The target is a globin domain-containing protein from Rhabditida: MVVNTDLLKKHASQYKMGRDTAAEYHKQLFTLHPDLAEPYGAEDIDPDSLVRSQKFMMYGSSELQYFFRLPTVFGDDRQWRSALGSFKEHYDDVGFPLEKFNKVTDAFLAAMAKNAGGVTPEQKKGWEELLSKAYADMKSWGWY

The starting design is a 65-residue minibinder: MFELSDEEFDRLYDKAKEIIKFLSKYFTSEEITDFLFEIAEKLSDPEAKYVIPLLLFVNAALANQ

Structure prediction before any mutation:
Amino acid sequence: MVVNTDLLKKHASQYKMGRDTAAEYHKQLFTLHPDLAEPYGAEDIDPDSLVRSQKFMMYGSSELQYFFRLPTVFGDDRQWRSALGSFKEHYDDVGFPLEKFNKVTDAFLAAMAKNAGGVTPEQKKGWEELLSKAYADMKSWGWY
Amino acid sequence: MFELSDEEFDRLYDKAKEIIKFLSKYFTSEEITDFLFEIAEKLSDPEAKYVIPLLLFVNAALANQ
Repeated sequence: MVVNTDLLKKHASQYKMGRDTAAEYHKQLFTLHPDLAEPYGAEDIDPDSLVRSQKFMMYGSSELQYFFRLPTVFGDDRQWRSALGSFKEHYDDVGFPLEKFNKVTDAFLAAMAKNAGGVTPEQKKGWEELLSKAYADMKSWGWY
Repeated sequence: MFELSDEEFDRLYDKAKEIIKFLSKYFTSEEITDFLFEIAEKLSDPEAKYVIPLLLFVNAALANQ
């Protein structure tokens, strides 16, 4: 698998992180996959209201930055496993089922499309391949 | 553990900004991010699990200004 990590690192650096954008990933996630709101205690919350949530400002910033870290460590097996391990620890604390990690990519790309200057086909393919590798590796390690 | 009053959150946010602005005199935003992730991996203290994400958020937000 060939992933253009320099393209993905640059794309991640374009995300306009702020109080009004930090929750966008979870807004998209719960809109596209309403069943994934339950682990966050948000199954009865309008996704459009998350921008005003202290909780999702914090979760959103953290989870987006875990995604952004992945292309920076891809190619170093020890750092790759360590970065995914930290991501998994966060999900365990939330109660997010790791076997559902294959469901996050469309929500992540929607957040990037809105707040990182759009998503080109090459960027989309790169993120999809990277996150699919992450999902497969976590399975091969027995984490889910 | 993310259930702070608005006043408590604003105080922590302002302190986090002071810390990040100080570190930014000596380190890039990317170096600060790497450092904060390294700390988060080594700490399991509940307060660190709240404070480190706040510092990460503030660092990312200030980098956009």

The site is mostly helical, with a loop along one edge. The binder's third helix lays Phe57 against target Met17, Gly18, Arg19, Ala22, Met57 and Ser61, while its Pro53 and Leu54 rest on target Met58. On the second helix, Phe37 packs against target Gln65, Tyr66 and Arg69, and Glu41 forms a salt bridge with that arginine. Phe9, on the first helix, covers target Gln54 and Met57.

All structures here are predicted, and every verdict on binding is computed from them rather than measured.

## Trial 1: L4S and F37Y

In complex with the target, the L4S/F37Y variant is predicted to lose a great deal of affinity. Binder Leu4, in the N-terminal loop, only grazes target Gln54, whereas Phe37 packs on target Gln65, Tyr66 and Arg69. The variant has no reliable pose. The added hydroxyl may fit poorly in that patch, but the loss of leucine could also matter. The starting sequence remains the working design.

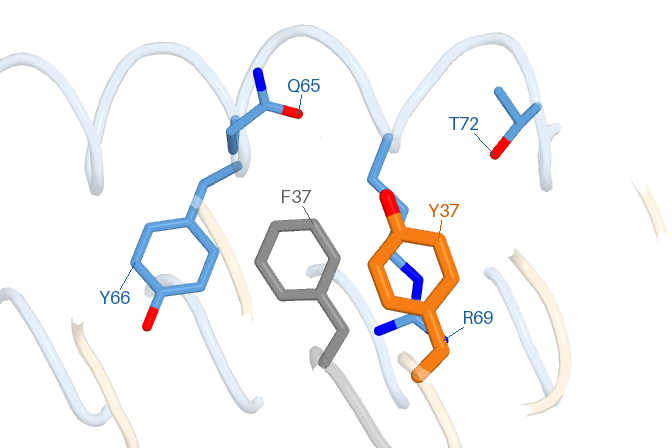
F37Y beside target Gln65, Tyr66 and Arg69, with the old side chain gray, the new one orange and target residues blue. In every panel, a dashed line is a polar contact in that particular model; the text goes by what most predictions agree on, which may be fewer bonds.

## Trial 2: L54E

My read on L54E is a probable loss in predicted affinity. Binder Leu54 packs on target Met58, and with glutamate the model finds no convincing placement. A charged carboxylate is likely a poor partner for methionine's nonpolar side chain. Leucine stays.

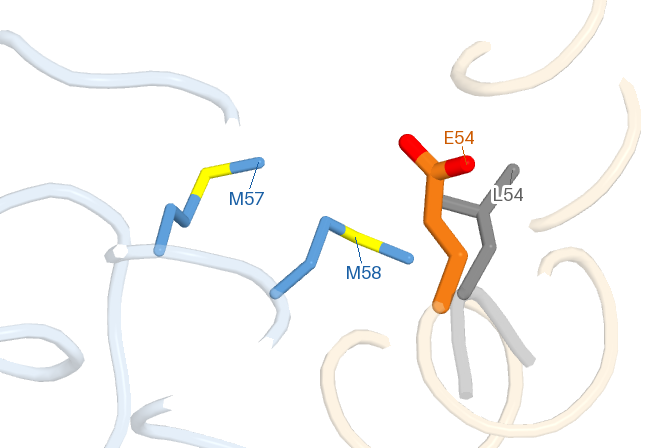
L54E near target Met57 and Met58, with the variant laid onto the earlier design's pose.

## Trial 3: F2H

F2H appears inconsequential for modelled binding. Phe2, in the binder's opening loop, lies on target Met58, while the more polar histidine makes no lasting contact. This peripheral packing seems dispensable. The working design is unchanged.

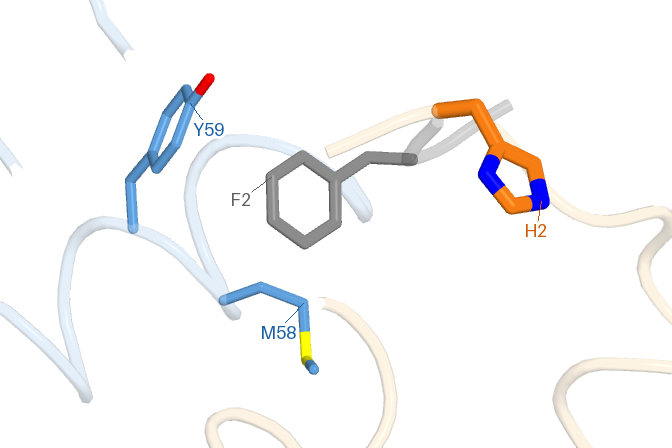
F2H near target Met58 and Tyr59.

## Trial 4: S5P

The S5P variant shows much better predicted binding. Serine and proline alike only brush target Gln54, but elsewhere binder Glu3 gains a hydrogen bond to the backbone of target Lys55, and binder Tyr50 now packs on target Met58. Proline restricts the backbone, so it may hold the N-terminal loop in a useful shape. S5P enters the working design.

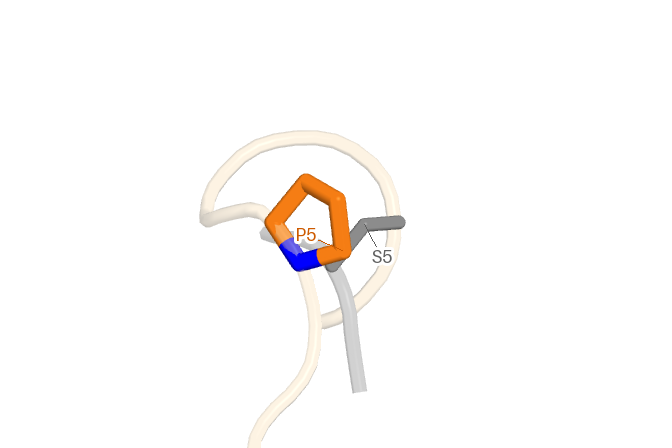
S5P, with no target residue close enough to be drawn.

## Trial 5: Y13F

With Y13F, predicted recognition of the target is poorer. Tyr13, on the binder's first helix, lightly touches target Arg19, and phenylalanine has no steady contact. The newly gained contacts of binder Glu3 and Tyr50 also disappear. The hydroxyl may help position this helix, though so light a contact hardly explains the loss. Tyrosine is retained.

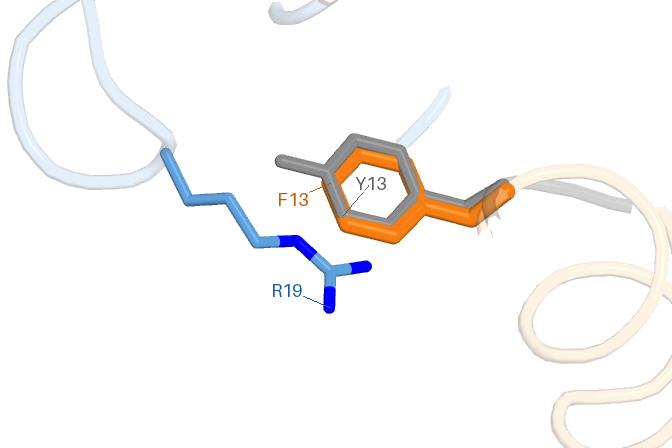
Y13F beside target Arg19.

## Trial 6: L54P and N64I

Together, L54P and N64I are expected to reduce affinity sharply. In the working design, binder Leu54 skims target Met57 and Met58, and Asn64 skims target Ser13 and Tyr15 to Met17. Neither new residue holds a contact. The pose shifts, making some new contacts but separating binder Glu41 from target Ser86. Proline may distort the third helix, and isoleucine's side chain cannot hydrogen-bond to the target loop, but their effects cannot be separated. Both are dropped.

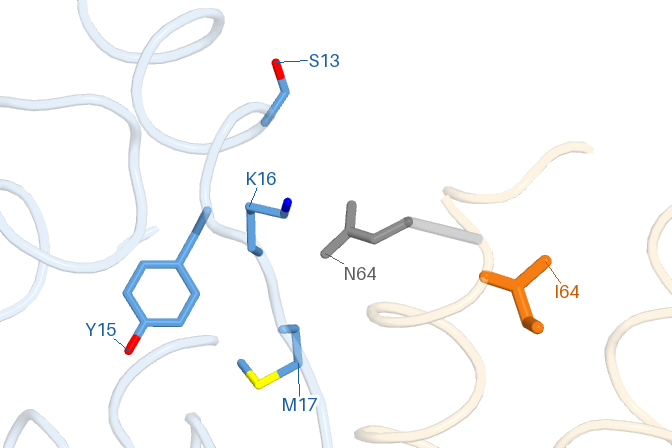
N64I beside target Ser13, Tyr15, Lys16 and Met17.

## Trial 7: N64S

I read N64S as a probable gain in computed affinity. Where asparagine barely reaches the target loop, serine hydrogen-bonds to the backbone of target Tyr15 and Met17 and packs on Lys16 and Met17. A short polar side chain seems to let the end of the binder's third helix settle against the loop, outweighing a lost backbone hydrogen bond from binder Phe57 to target Ser61. N64S is carried forward.

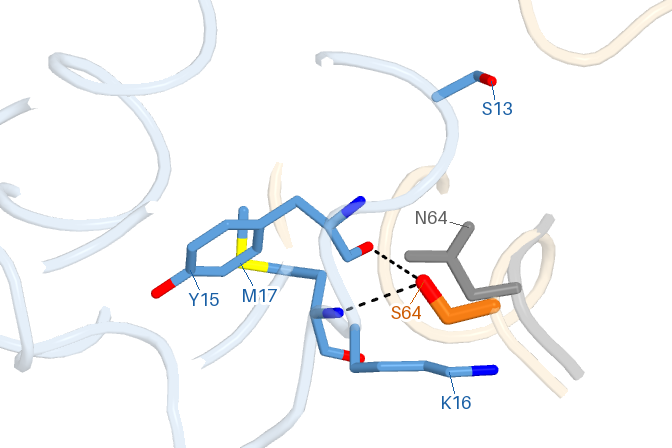
N64S beside target Ser13, Tyr15, Lys16 and Met17.

## Trial 8: E41D

E41D seems to make no real difference to predicted binding. The shorter aspartate keeps the hydrogen bond to target Ser86 but loses the salt bridge to target Arg69. Meanwhile binder Asp10 pairs with target Arg19, which may compensate. Glu41 stays.

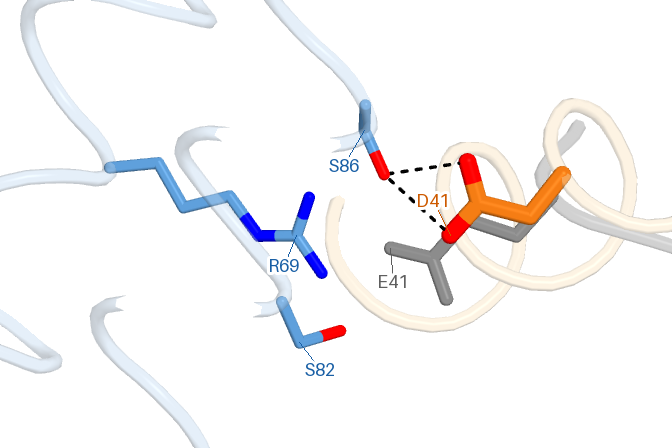
E41D among target Arg69, Ser82 and Ser86.

## Trial 9: F9W

The F9W variant shows essentially unchanged binding in the model. The larger ring keeps the packing on target Gln54 and Met57 and extends to Met58. Binder Asp10 and Tyr13 engage target Arg19, and binder Asp6 takes over from Tyr50 in hydrogen-bonding to target Gln54. There is apparently room for tryptophan but no net reward, so it is not adopted.

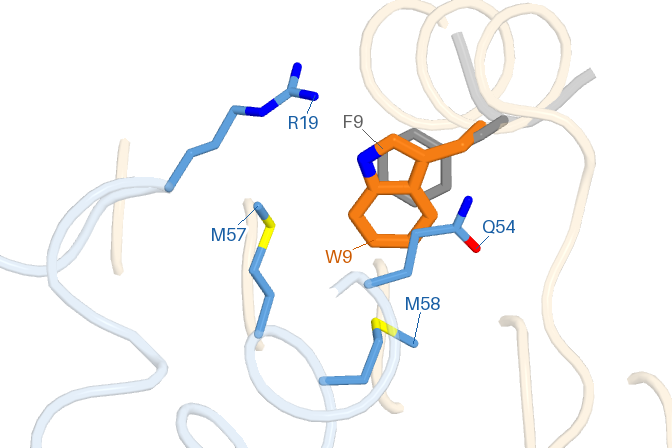
F9W among target Arg19, Gln54, Met57 and Met58.

## Trial 10: E3Q and L54V

With E3Q and L54V, recognition of the target is computed to be poorer. Binder Glu3 hydrogen-bonds to target Ser53 and the Lys55 backbone and packs on Gln54, whereas neutral glutamine barely meets this stretch. Val54 does pack on target Met58, but binder Tyr50 loses its hold on target Gln54 and Met58. The missing charge or valine's weaker preference for helices could be responsible. Neither replacement is kept.

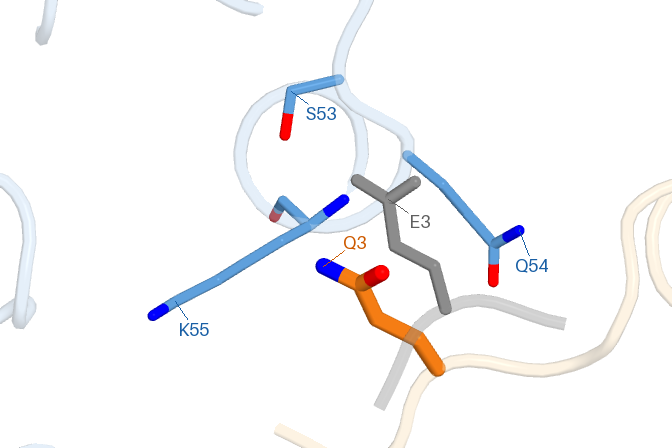
E3Q beside target Ser53, Gln54 and Lys55.

## Trial 11: L54M

L54M is predicted to be an affinity-neutral change. Methionine packs on target Met58, which leucine only grazes in the working design. Binder Phe9 gains packing, while binder Tyr50 loses its contacts with target Gln54 and Met58. A flexible, nonpolar, helix-friendly residue seems a fair substitute here, but Leu54 remains.

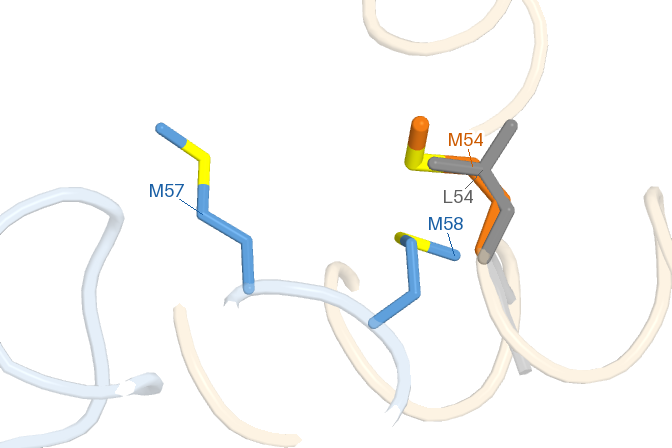
L54M beside target Met57 and Met58.

## Trial 12: L4H and F57Y

My reading of L4H with F57Y is that predicted affinity probably falls. Binder His4 preserves leucine's backbone hydrogen bond to target Gln54, but neighboring Glu3 loses its contacts with target Ser53 to Lys55. Tyr57 keeps most of phenylalanine's packing, trading that on target Arg19 for a hydrogen bond to its backbone. The cost could lie in a disturbed binder loop or in burying a hydroxyl. The pair is set aside.

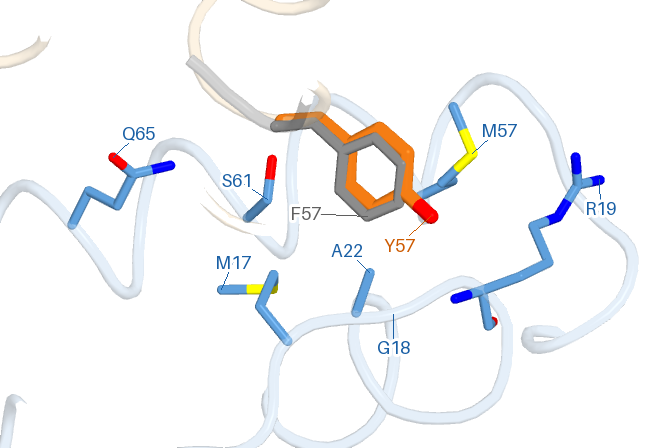
F57Y among target Met17, Gly18, Arg19, Ala22, Met57 and Ser61.

## Trial 13: A61V

A61V appears beneficial to modelled binding. Alanine, on the binder's third helix, scarcely reaches target Met17 and Gly18, while valine packs on both, plausibly filling space beside the glycine. Binder Asp10 and Tyr13 also engage target Arg19, and binder Leu54 packs on target Met58, although Glu3 loses its bond to target Ser53. A61V joins the working design.

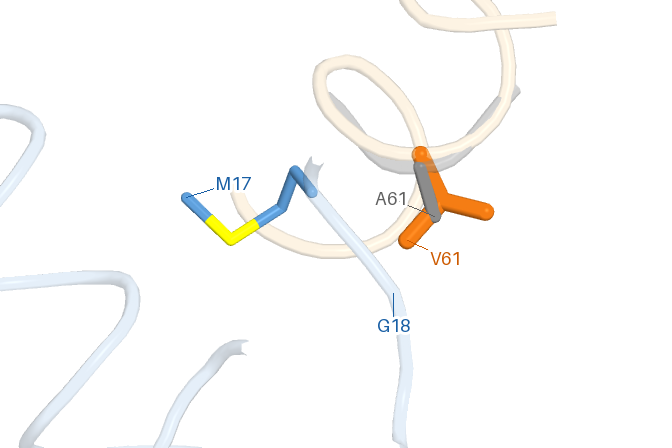
A61V beside target Met17 and Gly18.

## Trial 14: F57L and A60V

The F57L/A60V variant shows far poorer predicted binding. Binder Leu57 still packs on target Met17, Gly18 and Met57, but lacks phenylalanine's reach to Arg19 and Ala22 and meets Ser61 through a backbone hydrogen bond instead. Val60 touches target Met17 as alanine does, while binder Val61 loses its packing. An underfilled pocket is a plausible cause, though crowding by Val60 is also possible. Both are discarded.

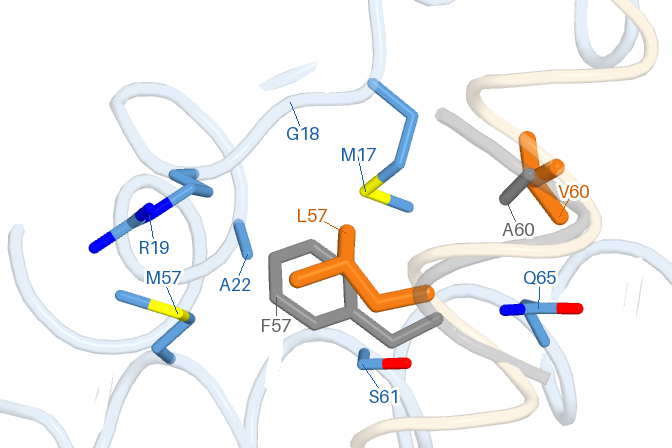
F57L and A60V with target Met17, Gly18, Arg19, Ala22, Met57 and Ser61.

## Trial 15: T33V and V61P

With T33V and V61P, predicted recognition is much poorer. Thr33, on the binder's second helix, only brushes target Gln65, while Val61 packs on target Met17 and Gly18. The variant yields no trustworthy pose. Proline lacks the amide hydrogen that a helix relies on and may disrupt the end of the third helix, but T33V is not tested alone. The working design stands.

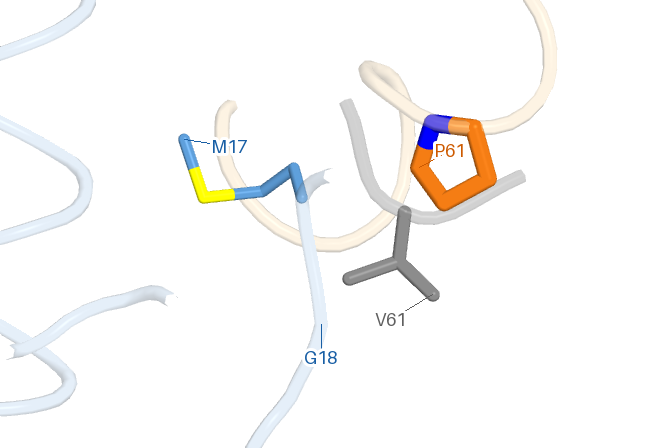
V61P near target Met17 and Gly18.

## Trial 16: D10E and P53K

D10E with P53K is predicted to enhance affinity. Binder Glu10 keeps aspartate's salt bridge to target Arg19. Binder Pro53 barely meets target Met58 and Ser62, whereas the long lysine reaches target His90 and hydrogen-bonds to it. Binder Lys49 also switches its salt bridge from target Asp93 to Glu89. The new bond or a more regular third helix may help, but neither replacement can take sole credit. Both are carried forward.

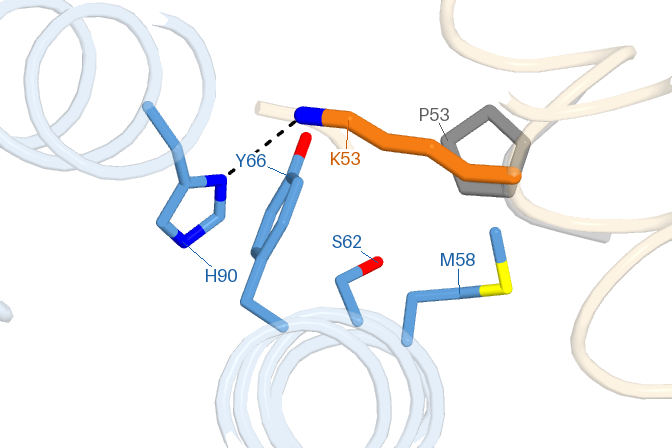
P53K among target Met58, Ser62, Tyr66 and His90.

## Trial 17: E41D and V61S

For E41D with V61S, I read probably no real difference in computed affinity. This time binder Asp41 keeps the salt bridge to target Arg69, and its hydrogen bond moves from target Ser82 to Ser86. Binder Ser61 exchanges valine's packing for a hydrogen bond to the target Met17 backbone, while binder Ser64 loses its bond to target Tyr15. Polar contact may therefore stand in for packing at position 61. Neither is adopted.

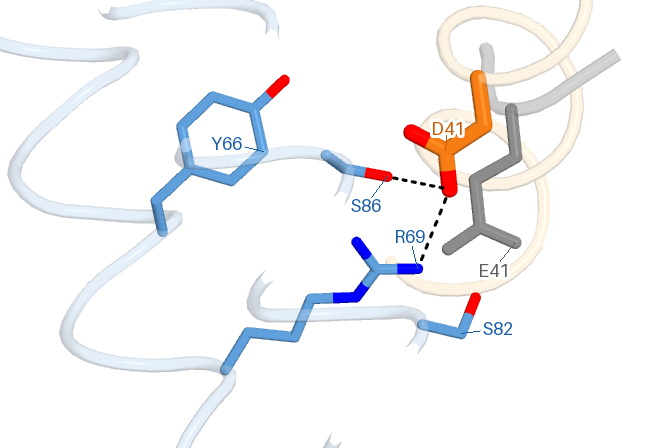
E41D among target Tyr66, Arg69, Ser82 and Ser86.

## What the target wants

The best design carries S5P, D10E, P53K, A61V and N64S. It is predicted to bind far better than the start, with a confidently modelled interface.

Its sequence is: MFELPDEEFERLYDKAKEIIKFLSKYFTSEEITDFLFEIAEKLSDPEAKYVIKLLLFVNAVLASQ

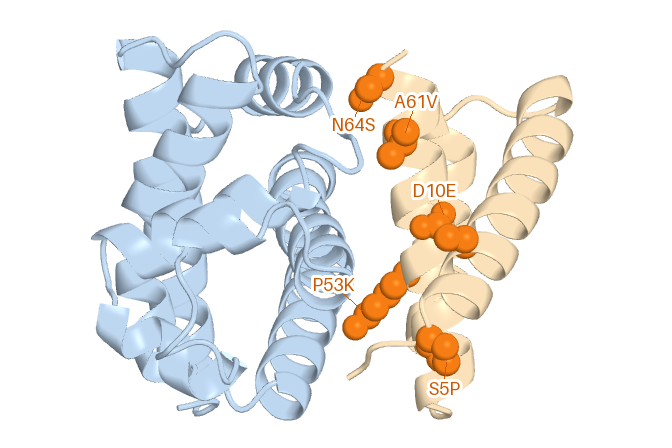
The whole final complex, with the target pale blue, the binder pale orange and side chains that differ from the start as orange spheres.

The predictions favor an intact third helix that presents Phe57 to the pocket between the target's Met17 loop and its Met57 and Ser61. Along that loop, they favor valine over alanine at binder position 61, with serine apparently tolerated, and a serine at 64 that bonds to the target backbone. Target Met58 suits leucine or methionine at binder position 54.

Around this core, the favored design keeps Phe37 against target Gln65, Tyr66 and Arg69, an aromatic ring at position 9, and Tyr50 beside target Gln54 and Met58. Its acidic residues at 10 and 41 face target Arg19 and Arg69, and its lysines at 49 and 53 reach target Glu89 and His90. Proline at binder position 5 brings the largest predicted gain while hardly touching the target.

The predictions argue against glutamate at binder position 54 and against removing the Tyr13 hydroxyl. Prolines at 54 or 61 and replacements of Phe37, Phe57, Glu3 or Leu4 also look unfavorable, though that evidence comes only from paired replacements.